The target was the delta subunit of ATP synthase from Chloroflexota. The site was an almost wholly helical surface, with a hydrophobic middle bordered by polar and charged side chains. Structures and effects on binding were all judged by computer, and none was measured.

Target sequence: MSTTARTYAQGLVQAALGGWLEQLTAVQRNLRRSSDLAALLNDPNALPTDRESAIGRLIPANTTTEVRRFVELLVRSGDLRLLDDVIRQVRTIVPSLDESSDVVVTSAHELSAQDRERLETNLRAQHGPEIRIRYEVDPELLGGLRIRAGDQITDHSVAARLEALRERLVG

Starting binder, a 63-residue minibinder: SEEKENFIKAWAILFRMFLEGSDLDTDEAEDAMEVFLDYMREQGFSEEQIDRAEKRFRKILKS

Predicted structure:
């Protein structure tokens, strides 16, 4: 096996995985947003017509055929639980994939689910509904929140609300 | 671990979908298989786990 051939194959695989990761993340988001959808897709007693309708709600209309078939296979095989593992491992395996467009929230302590929901609402209003939001915990951050969106760290009215939150976490 | 075993199942499905979406000859498909296996090696999968994944990939290559 030539080194040049291996390098070419690696490029093709990385390009495919990058495109799939974005689409799979959208599917994961839809699943996490709807507890009734998740319950239906995980119910072995669900009617086939209900399962097919749920698949239609799960997979965005703009999803490519390859990703659609993959997700459908996971659902019909009872392996939808693998989706989170797949996404996590793909992000770990190909670390160059797609961190440049993420909105990164860094905090000294893990945020509560309620605080994350409030923050996400504000961030999507500010940066668009399609942004990806990542959360990082950095104990060396002496308090408060740092928000990075693309090449900017910005201080908005959202920051004033986050500062009040920081004081509660310290208290 | 159970997470790594679940990943092997999904990884093989992704390999199949990669091949179906690509117009690769046999040598190119084997190069792609080695890339998929190398990613697993970098993440600390055991040689036994790599061997099981390779068996799945080779069945896909033959089909």
């Amino acid at each position: 096996m030539s080194t040049t051939a291996r390098t070419y194959a690696q490029g093709l695989v990385q390009a495919a995985l990058g495109g799939w990761l974005e689409q799979l993340t959208a599917v994961q988001r839809n699943l996490r947003r709807s507890s009734d959808l998740a319950a239906l897709l995980n119910d072995p007693n669900a009617l086939p017509t209900d399962r097919e309708s749920a698949i239609g709600r799960l997979i965005p209309a703009n999803t490519t055929t390859e990703v659609r078939r993959f997700v459908e296979l996971l659902v019909r095989s009872g392996d939808l639980r693998l989706l989170d593992d797949v996404i996590r491992q793909v992000r770990t395996i190909v670390p160059s994939l797609d961190e440049s467009s993420d909105v990164v929230v860094t905090s000294a302590h893990e945020l509560s689910a309620q605080d994350r929901e409030r923050l996400e609402t504000n961030l999507r209003a500010q940066h668009g509904p399609e942004i990806r939001i990542r959360y990082e915990v950095d104990p060396e951050l002496l308090g408060g929140l740092r928000i990075r969106a693309g090449d900017q760290i910005t201080d908005h009215s959202v920051a004033a609300r986050l500062e009040a939150l920081r004081e509660r976490l310290v208290g | 671990s159970e997470e790594k075993e679940n990943f092997i199942k999904a990884w093989a499905i992704l390999f199949r979908m990669f091949l179906e979406g690509s117009d690769l000859d046999t040598d190119e498909a084997e190069d792609a298989m080695e890339v998929f296996l190398d990613y697993m090696r970098e993440q600390g999968f055991s040689e036994e786990q790599i061997d099981r994944a390779e068996k799945r990939f080779r069945k896909i290559l033959k089909s």

The binder laid its first two helices across the site. Helix 1 reached the target's Trp20, Phe70, Leu73 and Leu82, helix 2 ran past its Ala5, Arg6 and Gln10, and both met its Val13, Leu17 and Ile93. Each mutant was made from, and compared with, the best design so far, called the template. Mutations always refer to binder positions.

## Mutant 1: Ala10Arg/Leu14Phe

On helix 1, Ala10 grazed the target's Phe70 and Val86, while Leu14 lay against its Trp20 and Phe70. Bearing Ala10Arg/Leu14Phe, the binder was predicted to bind less strongly. It could not be placed reliably on the target. A charge among hydrophobic residues or an oversized ring could each have been responsible.

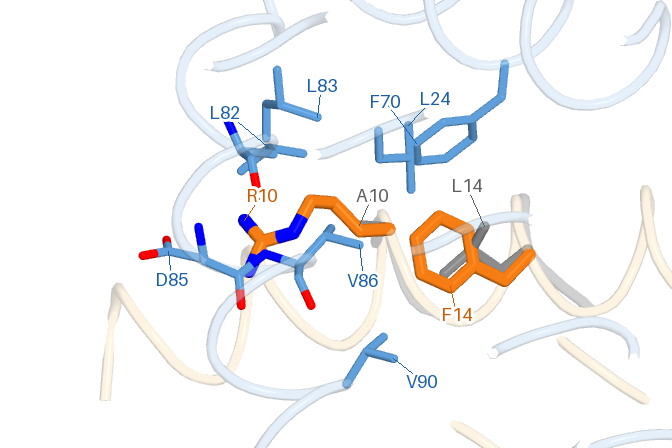
Ala10Arg/Leu14Phe overlaid on the template's pose near the target's Phe70, Leu82 and Val86, with old side chains in gray, new ones in orange and target residues in blue. These views use one predicted model apiece and draw its polar contacts as dashes; a bond that most other predictions lack is treated as absent in the text.

## Mutant 2: Val35Tyr

Val35, on helix 2, sat against the target's Ala9, Gln10 and Val13. The binder bearing Val35Tyr engaged the target less tightly than the template in the prediction. Its position was uncertain, but tyrosine was plausibly too large for a spot so close to the target's helix.

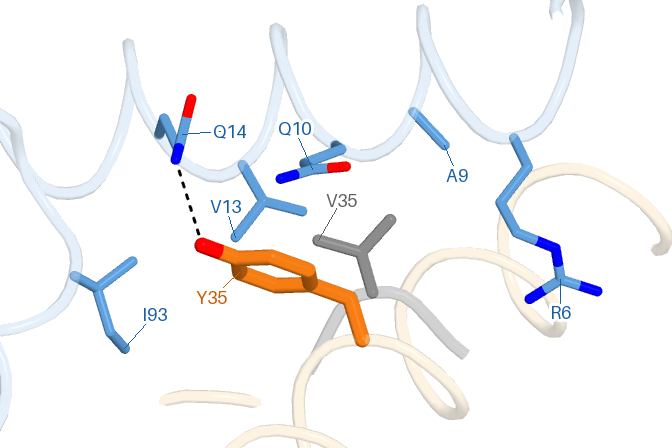
Val35Tyr with the target's Ala9, Gln10 and Val13.

## Mutant 3: Phe36Asn

Phe36, also on helix 2, touched the target's Val13. With Phe36Asn introduced, the computed affinity fell. No dependable complex emerged. A small amide would probably cover the valine poorly, and might also give the binder's own helices less support.

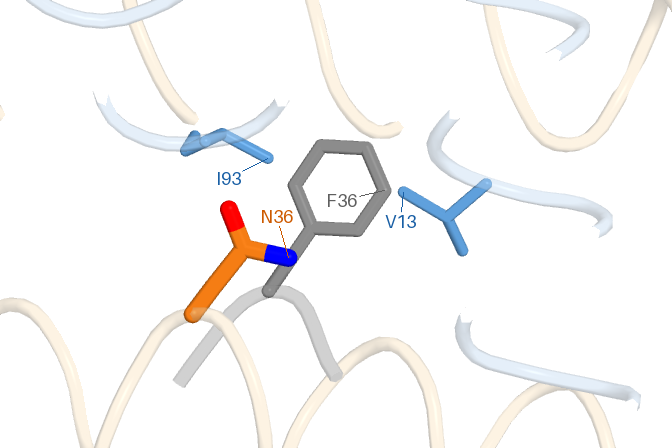
Phe36Asn with the target's Val13 and Ile93.

## Mutant 4: Glu3Arg/Trp11Tyr

Glu3, early in helix 1, formed a salt bridge with the target's Arg88 but lay near the like charge of its Asp85. Trp11 rested on the target's Leu17 and Ile93. When Glu3Arg/Trp11Tyr was examined, modelled binding was diminished. The binding mode was unresolved, so the charge reversal could not be separated from the loss of tryptophan's broad surface.

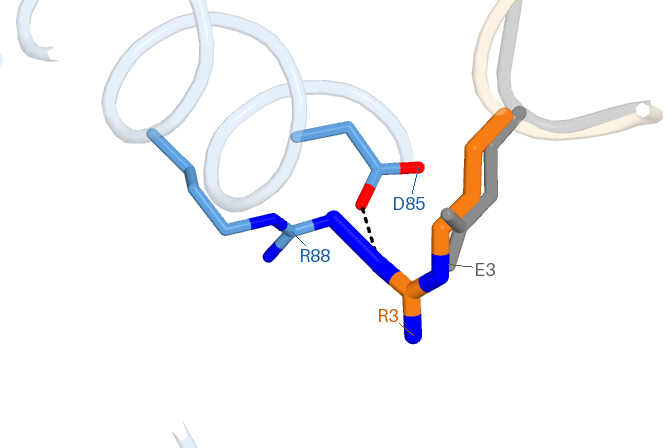
Glu3Arg with the target's Asp85 and Arg88.

## Mutant 5: Phe36Leu

Phe36Leu put an aliphatic side chain in place of the ring that met the target's Val13. Set against this mutant, the template was predicted to be the better binder. The mutant had no trustworthy placement. Since leucine and asparagine both fell short, the position seemed to need phenylalanine's size or shape as well as its hydrophobicity.

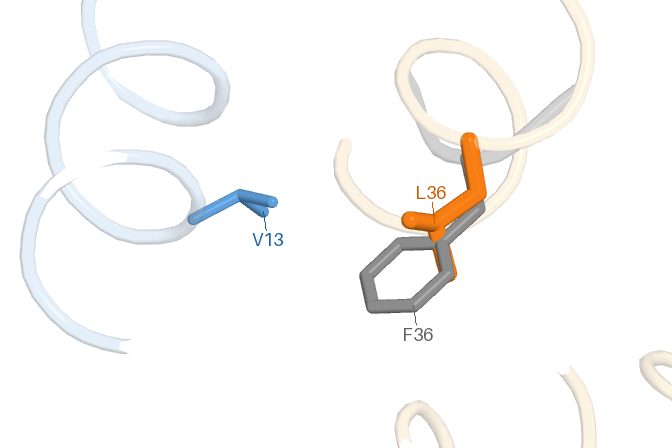
Phe36Leu overlaid on the template's pose, beside the target's Val13.

## Mutant 6: Tyr39Thr

Tyr39, on helix 2, hydrogen-bonded to the target's Gln14 and leaned on its Leu17, Ile93 and Val94. Adding Tyr39Thr was expected to make binding weaker. The new contacts could not be established. Threonine kept a hydroxyl but was probably too short to span the same surface.

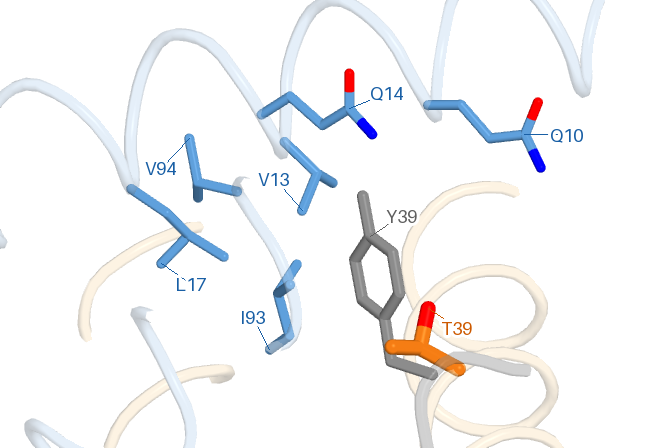
Tyr39Thr with the target's Gln14, Leu17, Ile93 and Val94.

## Mutant 7: Phe18Glu

Phe18, on helix 1, nestled among the target's Leu12, Val13, Ala16 and Trp20. Bearing Phe18Glu, the binder was computed to hold the target less strongly. Its orientation was left in doubt. A carboxylate in this nonpolar hollow would likely shed water without finding a partner, while leaving the ring's space poorly filled.

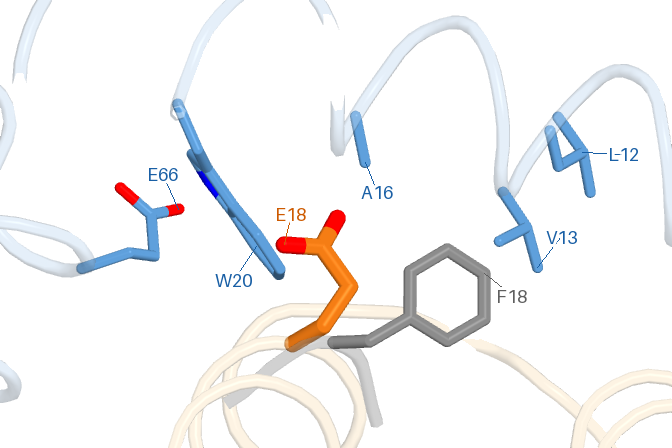
Phe18Glu overlaid on the template's pose, among the target's Leu12, Val13, Ala16 and Trp20.

## Mutant 8: Ala10Arg/Phe18Asn

This pair replaced Ala10, at the edge of the target's Phe70 and Val86, and Phe18, in the hollow by its Val13 and Trp20. The binder bearing Ala10Arg/Phe18Asn was predicted to engage the target far less tightly than the template. No convincing arrangement was found. Both mutations brought polar groups to hydrophobic surface, and their shares of the loss were unknown.

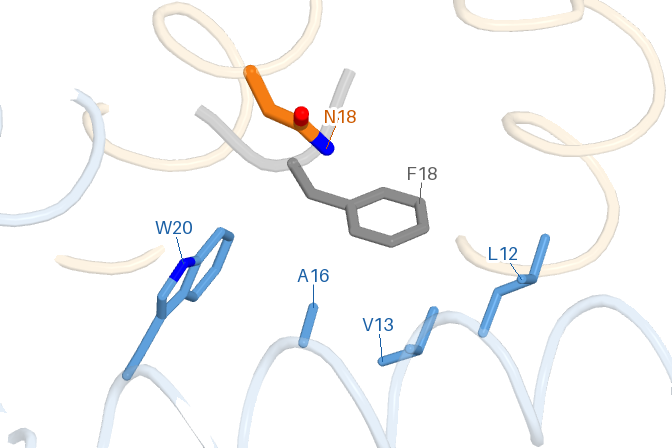
Phe18Asn overlaid on the template's pose, with the target's Leu12, Val13, Ala16 and Trp20.

## Mutant 9: Met17Leu

Met17, on helix 1, lay against the target's Trp20 and Arg69. With Met17Leu introduced, the predicted affinity rose. The new leucine kept the contact with Trp20 and met the target's Glu66 and Phe70 in place of Arg69. Its compact, less flexible side chain may have fitted the aromatic residues more snugly. This mutant became the template.

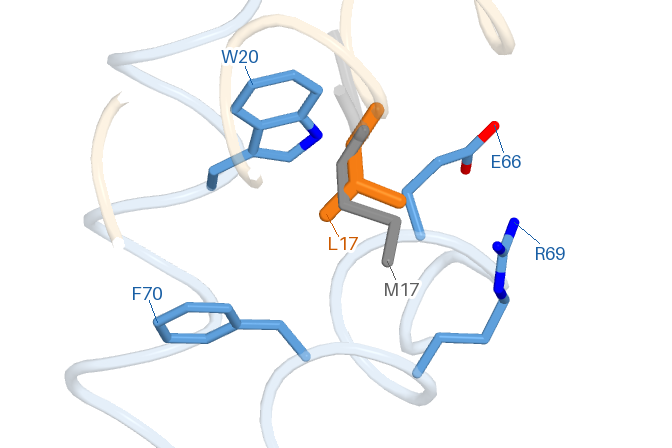
Met17Leu with the target's Trp20, Glu66, Arg69 and Phe70.

## Mutant 10: Phe18Leu

Phe18Leu exchanged the ring among the target's Leu12, Val13, Ala16 and Trp20 for a branched hydrocarbon. Modelled binding was greatly diminished by it. The complex was too uncertain to show new contacts. Leucine carried no charge or polar group, so the result suggested that the hollow called for a large, flat side chain.

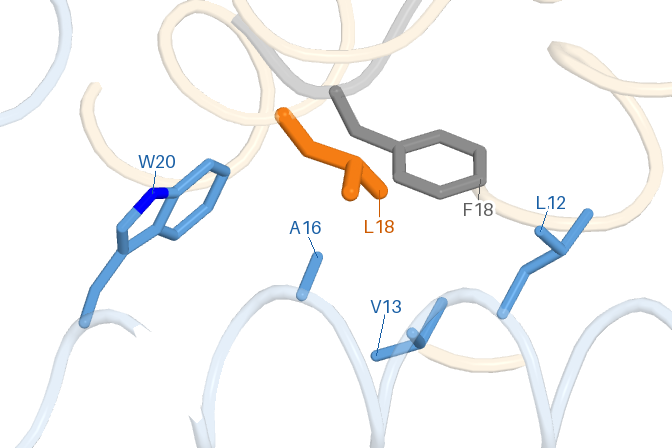
Phe18Leu with the target's Leu12, Val13, Ala16 and Trp20.

## Mutant 11: Leu17Tyr/Phe45Leu

The binder's Leu17 touched the target's Trp20, Glu66 and Phe70, and Phe45, in the loop after helix 2, touched the target's Ile93. Against Leu17Tyr/Phe45Leu, the template was predicted to be by far the better binder. The mutant lacked a credible binding position. Tyrosine may have crowded a space that suited leucine, or the smaller loop residue may have left a gap.

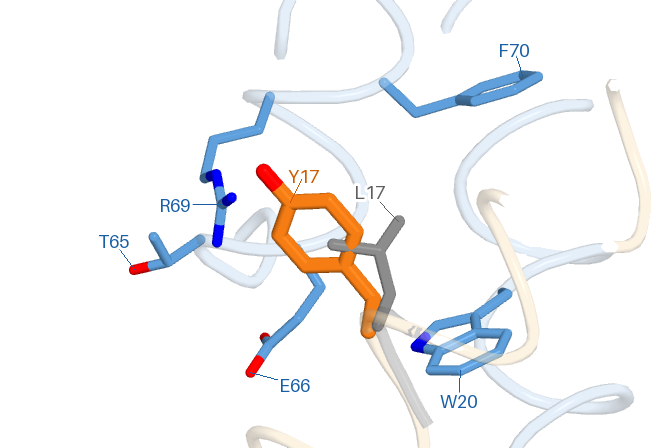
Leu17Tyr overlaid on the template's pose, near the target's Trp20, Glu66, Arg69 and Phe70.

## Mutant 12: Asp31Val/Tyr39Lys

In this template, Asp31 on helix 2 touched the target's Met1, and Tyr39 lay on its Ile93 and Val94. Adding Asp31Val/Tyr39Lys was expected to make binding much weaker. No reliable geometry resulted. Losing the ring at 39 was a plausible cause, given the threonine mutant, though valine's poor helix propensity could also have contributed.

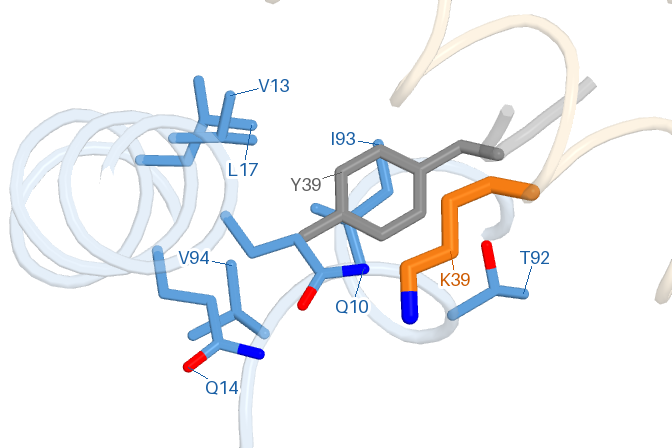
Tyr39Lys with the target's Gln14, Leu17, Ile93 and Val94.

## Mutant 13: Phe18Asn/Tyr39Phe

Phe18 occupied the hollow beside the target's Val13 and Trp20, while Tyr39 covered its Ile93 and Val94. Bearing Phe18Asn/Tyr39Phe, the binder was predicted to bind far less strongly. Where it would sit was unclear. The earlier replacements of Phe18 suggested that its loss could suffice, so this mutant said little about the tyrosine hydroxyl.

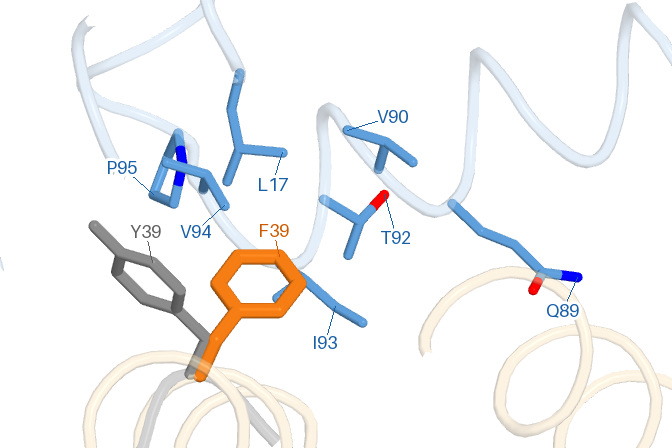
Tyr39Phe overlaid on the template's pose, near the target's Leu17, Ile93 and Val94.

## Mutant 14: Tyr39Ile

Tyr39Ile placed a branched aliphatic residue where the ring had met the target's Ile93 and Val94. The binder bearing it engaged the target much less tightly than the template in the calculation. Its contacts remained undetermined. Like threonine, isoleucine branches close to the backbone and probably lacked tyrosine's reach.

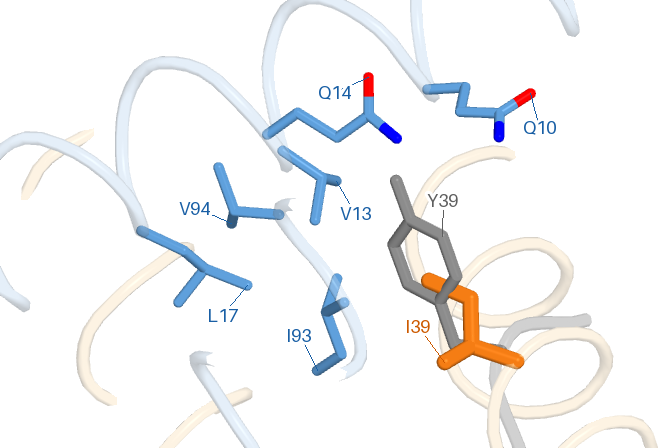
Tyr39Ile with the target's Val13, Leu17, Ile93 and Val94.

## Mutant 15: Phe7His/Trp11Tyr

On helix 1, Phe7 contacted the target's Gln89 and Ile93, and Trp11 its Leu17 and Ile93. With Phe7His/Trp11Tyr introduced, the computed affinity fell sharply. The binder could not be positioned with any certainty. Two smaller, more polar rings may have covered Ile93 poorly. Trp11Tyr had now appeared in two mutants with weaker predicted binding, but never alone.

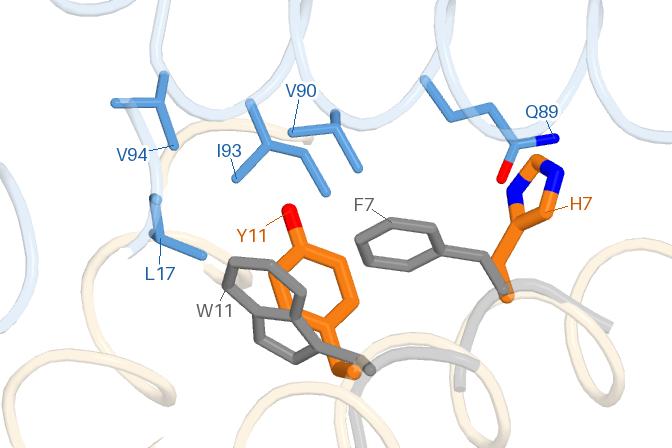
Phe7His/Trp11Tyr overlaid on the template's pose, with the target's Leu17, Gln89 and Ile93.

## Mutant 16: Phe7Leu

Phe7Leu replaced the ring beside the target's Gln89 and Ile93 with a smaller hydrophobic side chain. Predicted binding was enhanced by it. Leu7 met the target's Leu82 and Asp85 instead. Trp11 gained a hydrogen bond to the target's Gln89 and lost contact with its Leu17, while Tyr39 picked up the target's Val13 and Gln43 its Gln89. Removing the ring may have let these neighbours settle more closely. This mutant became the template.

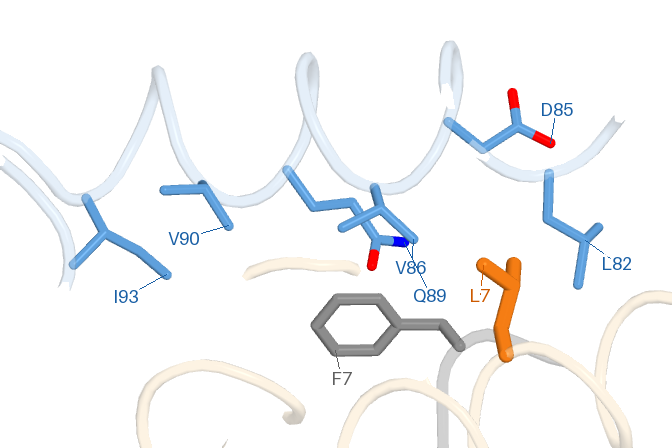
Phe7Leu with the target's Leu82, Asp85, Gln89 and Ile93.

## Mutant 17: Glu3Lys/Asn6Arg

At the start of helix 1, Glu3 now only brushed the target's Leu82, and Asn6 rested against that same residue. With Glu3Lys/Asn6Arg, the mutant was predicted to outperform the template as a binder. Lys3 formed a salt bridge with the target's Asp85. The binder's new Arg6 formed one with the target's Asp79 and hydrogen-bonded to the backbone of its Gly78, despite approaching the like charge of its Arg81.

Positive charges seemed to suit this acidic edge, though neither mutation was tested alone. Glu3Arg had been part of a mutant that fared worse, but on an earlier template and alongside Trp11Tyr. Both new mutations were carried forward.

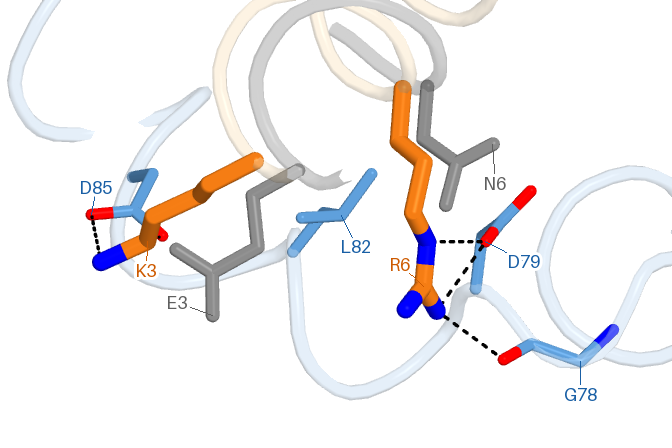
Glu3Lys/Asn6Arg with the target's Gly78, Asp79, Leu82 and Asp85.

## Mutant 18: Asp31Ala/Gln43Asn

On helix 2, Asp31 now touched the target's Ala5, while Gln43 contacted its Gln89 and hydrogen-bonded to its Thr92. Adding Asp31Ala/Gln43Asn was expected to make binding tighter. Ala31 made only faint contact with the target's Ala5, Arg6 and Ala9. Asn43 stayed against the target's Gln89 and hydrogen-bonded to its backbone, and the binder's Phe45 also reached Gln89. The shorter amide may have anchored this end better, or alanine may have steadied the helix. Both mutations joined the template.

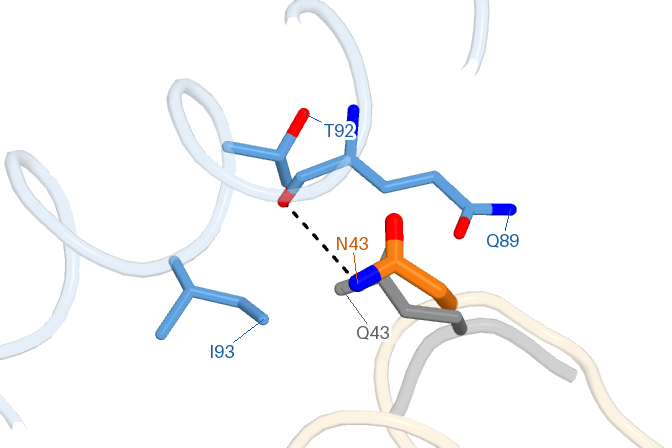
Gln43Asn with the target's Gln89, Thr92 and Ile93.

## Mutant 19: Ala10Leu/Phe18Leu

Ala10 sat against the target's Phe70, and Phe18 against its Leu12, Val13 and Ala16. Bearing Ala10Leu/Phe18Leu, the binder was predicted to bind less strongly.

Leu10 kept Phe70 and added the target's Leu74, Leu82 and Val86. Leu18 touched the target's Val13 and Trp20 but no longer its Leu12 or Ala16. Elsewhere, the binder's Leu24 met the target's Leu12, and Val35 lost the target's Arg6. An underfilled hollow at 18 was the likelier cause, since Phe18Leu alone had been costly, and the worth of Ala10Leu stayed unknown. The template was retained.

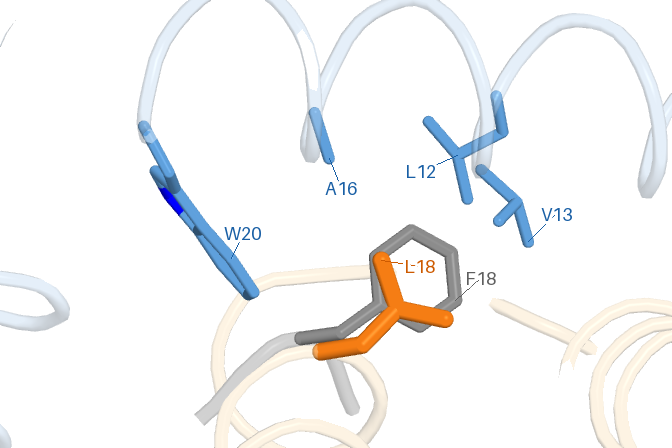
Phe18Leu with the target's Leu12, Val13, Ala16 and Trp20.

## The resulting design

The best design was mutant 18, which differed from the start by Glu3Lys/Asn6Arg/Phe7Leu/Met17Leu/Asp31Ala/Gln43Asn. Its predicted binding was far better than that of the starting binder, and its interface was modelled with confidence.

Final sequence: SEKKERLIKAWAILFRLFLEGSDLDTDEAEAAMEVFLDYMRENGFSEEQIDRAEKRFRKILKS

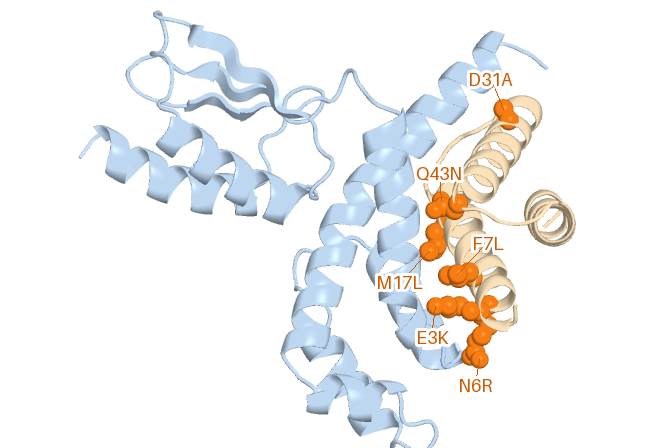
The final complex, with the target in pale blue, the binder in pale orange and the side chains that differ from the start as orange spheres.

## What the predictions favored

The predictions favored large aromatic side chains at binder positions 18, 36 and 39, all around the target's Val13. Phe18 filled the hollow by the target's Leu12 and Ala16, and Tyr39 extended to its Leu17 and Ile93. Polar and aliphatic replacements alike lowered predicted binding at all three. Valine was preferred to tyrosine at neighbouring position 35.

Leucine was favored at position 17, where it joined Ile13 and Leu14 over the target's Phe70, and at position 7, beside the target's Leu82. Ala10, Trp11, Leu14 and Phe45 were changed only in pairs, so the case for keeping them was less direct.

At the rim, the favored design set Lys3 and Arg6 against the target's Asp85 and Asp79, and paired a small Ala31 with an Asn43 that reached the backbone of the target's Gln89. The untested Glu20 and Asp38 formed salt bridges with the target's Arg69 and Arg6, respectively. Overall, the predictions favored keeping charges at these edges and out of the hydrophobic middle, avoiding bulk at 35, and leaving the rings at 18, 36 and 39 in place.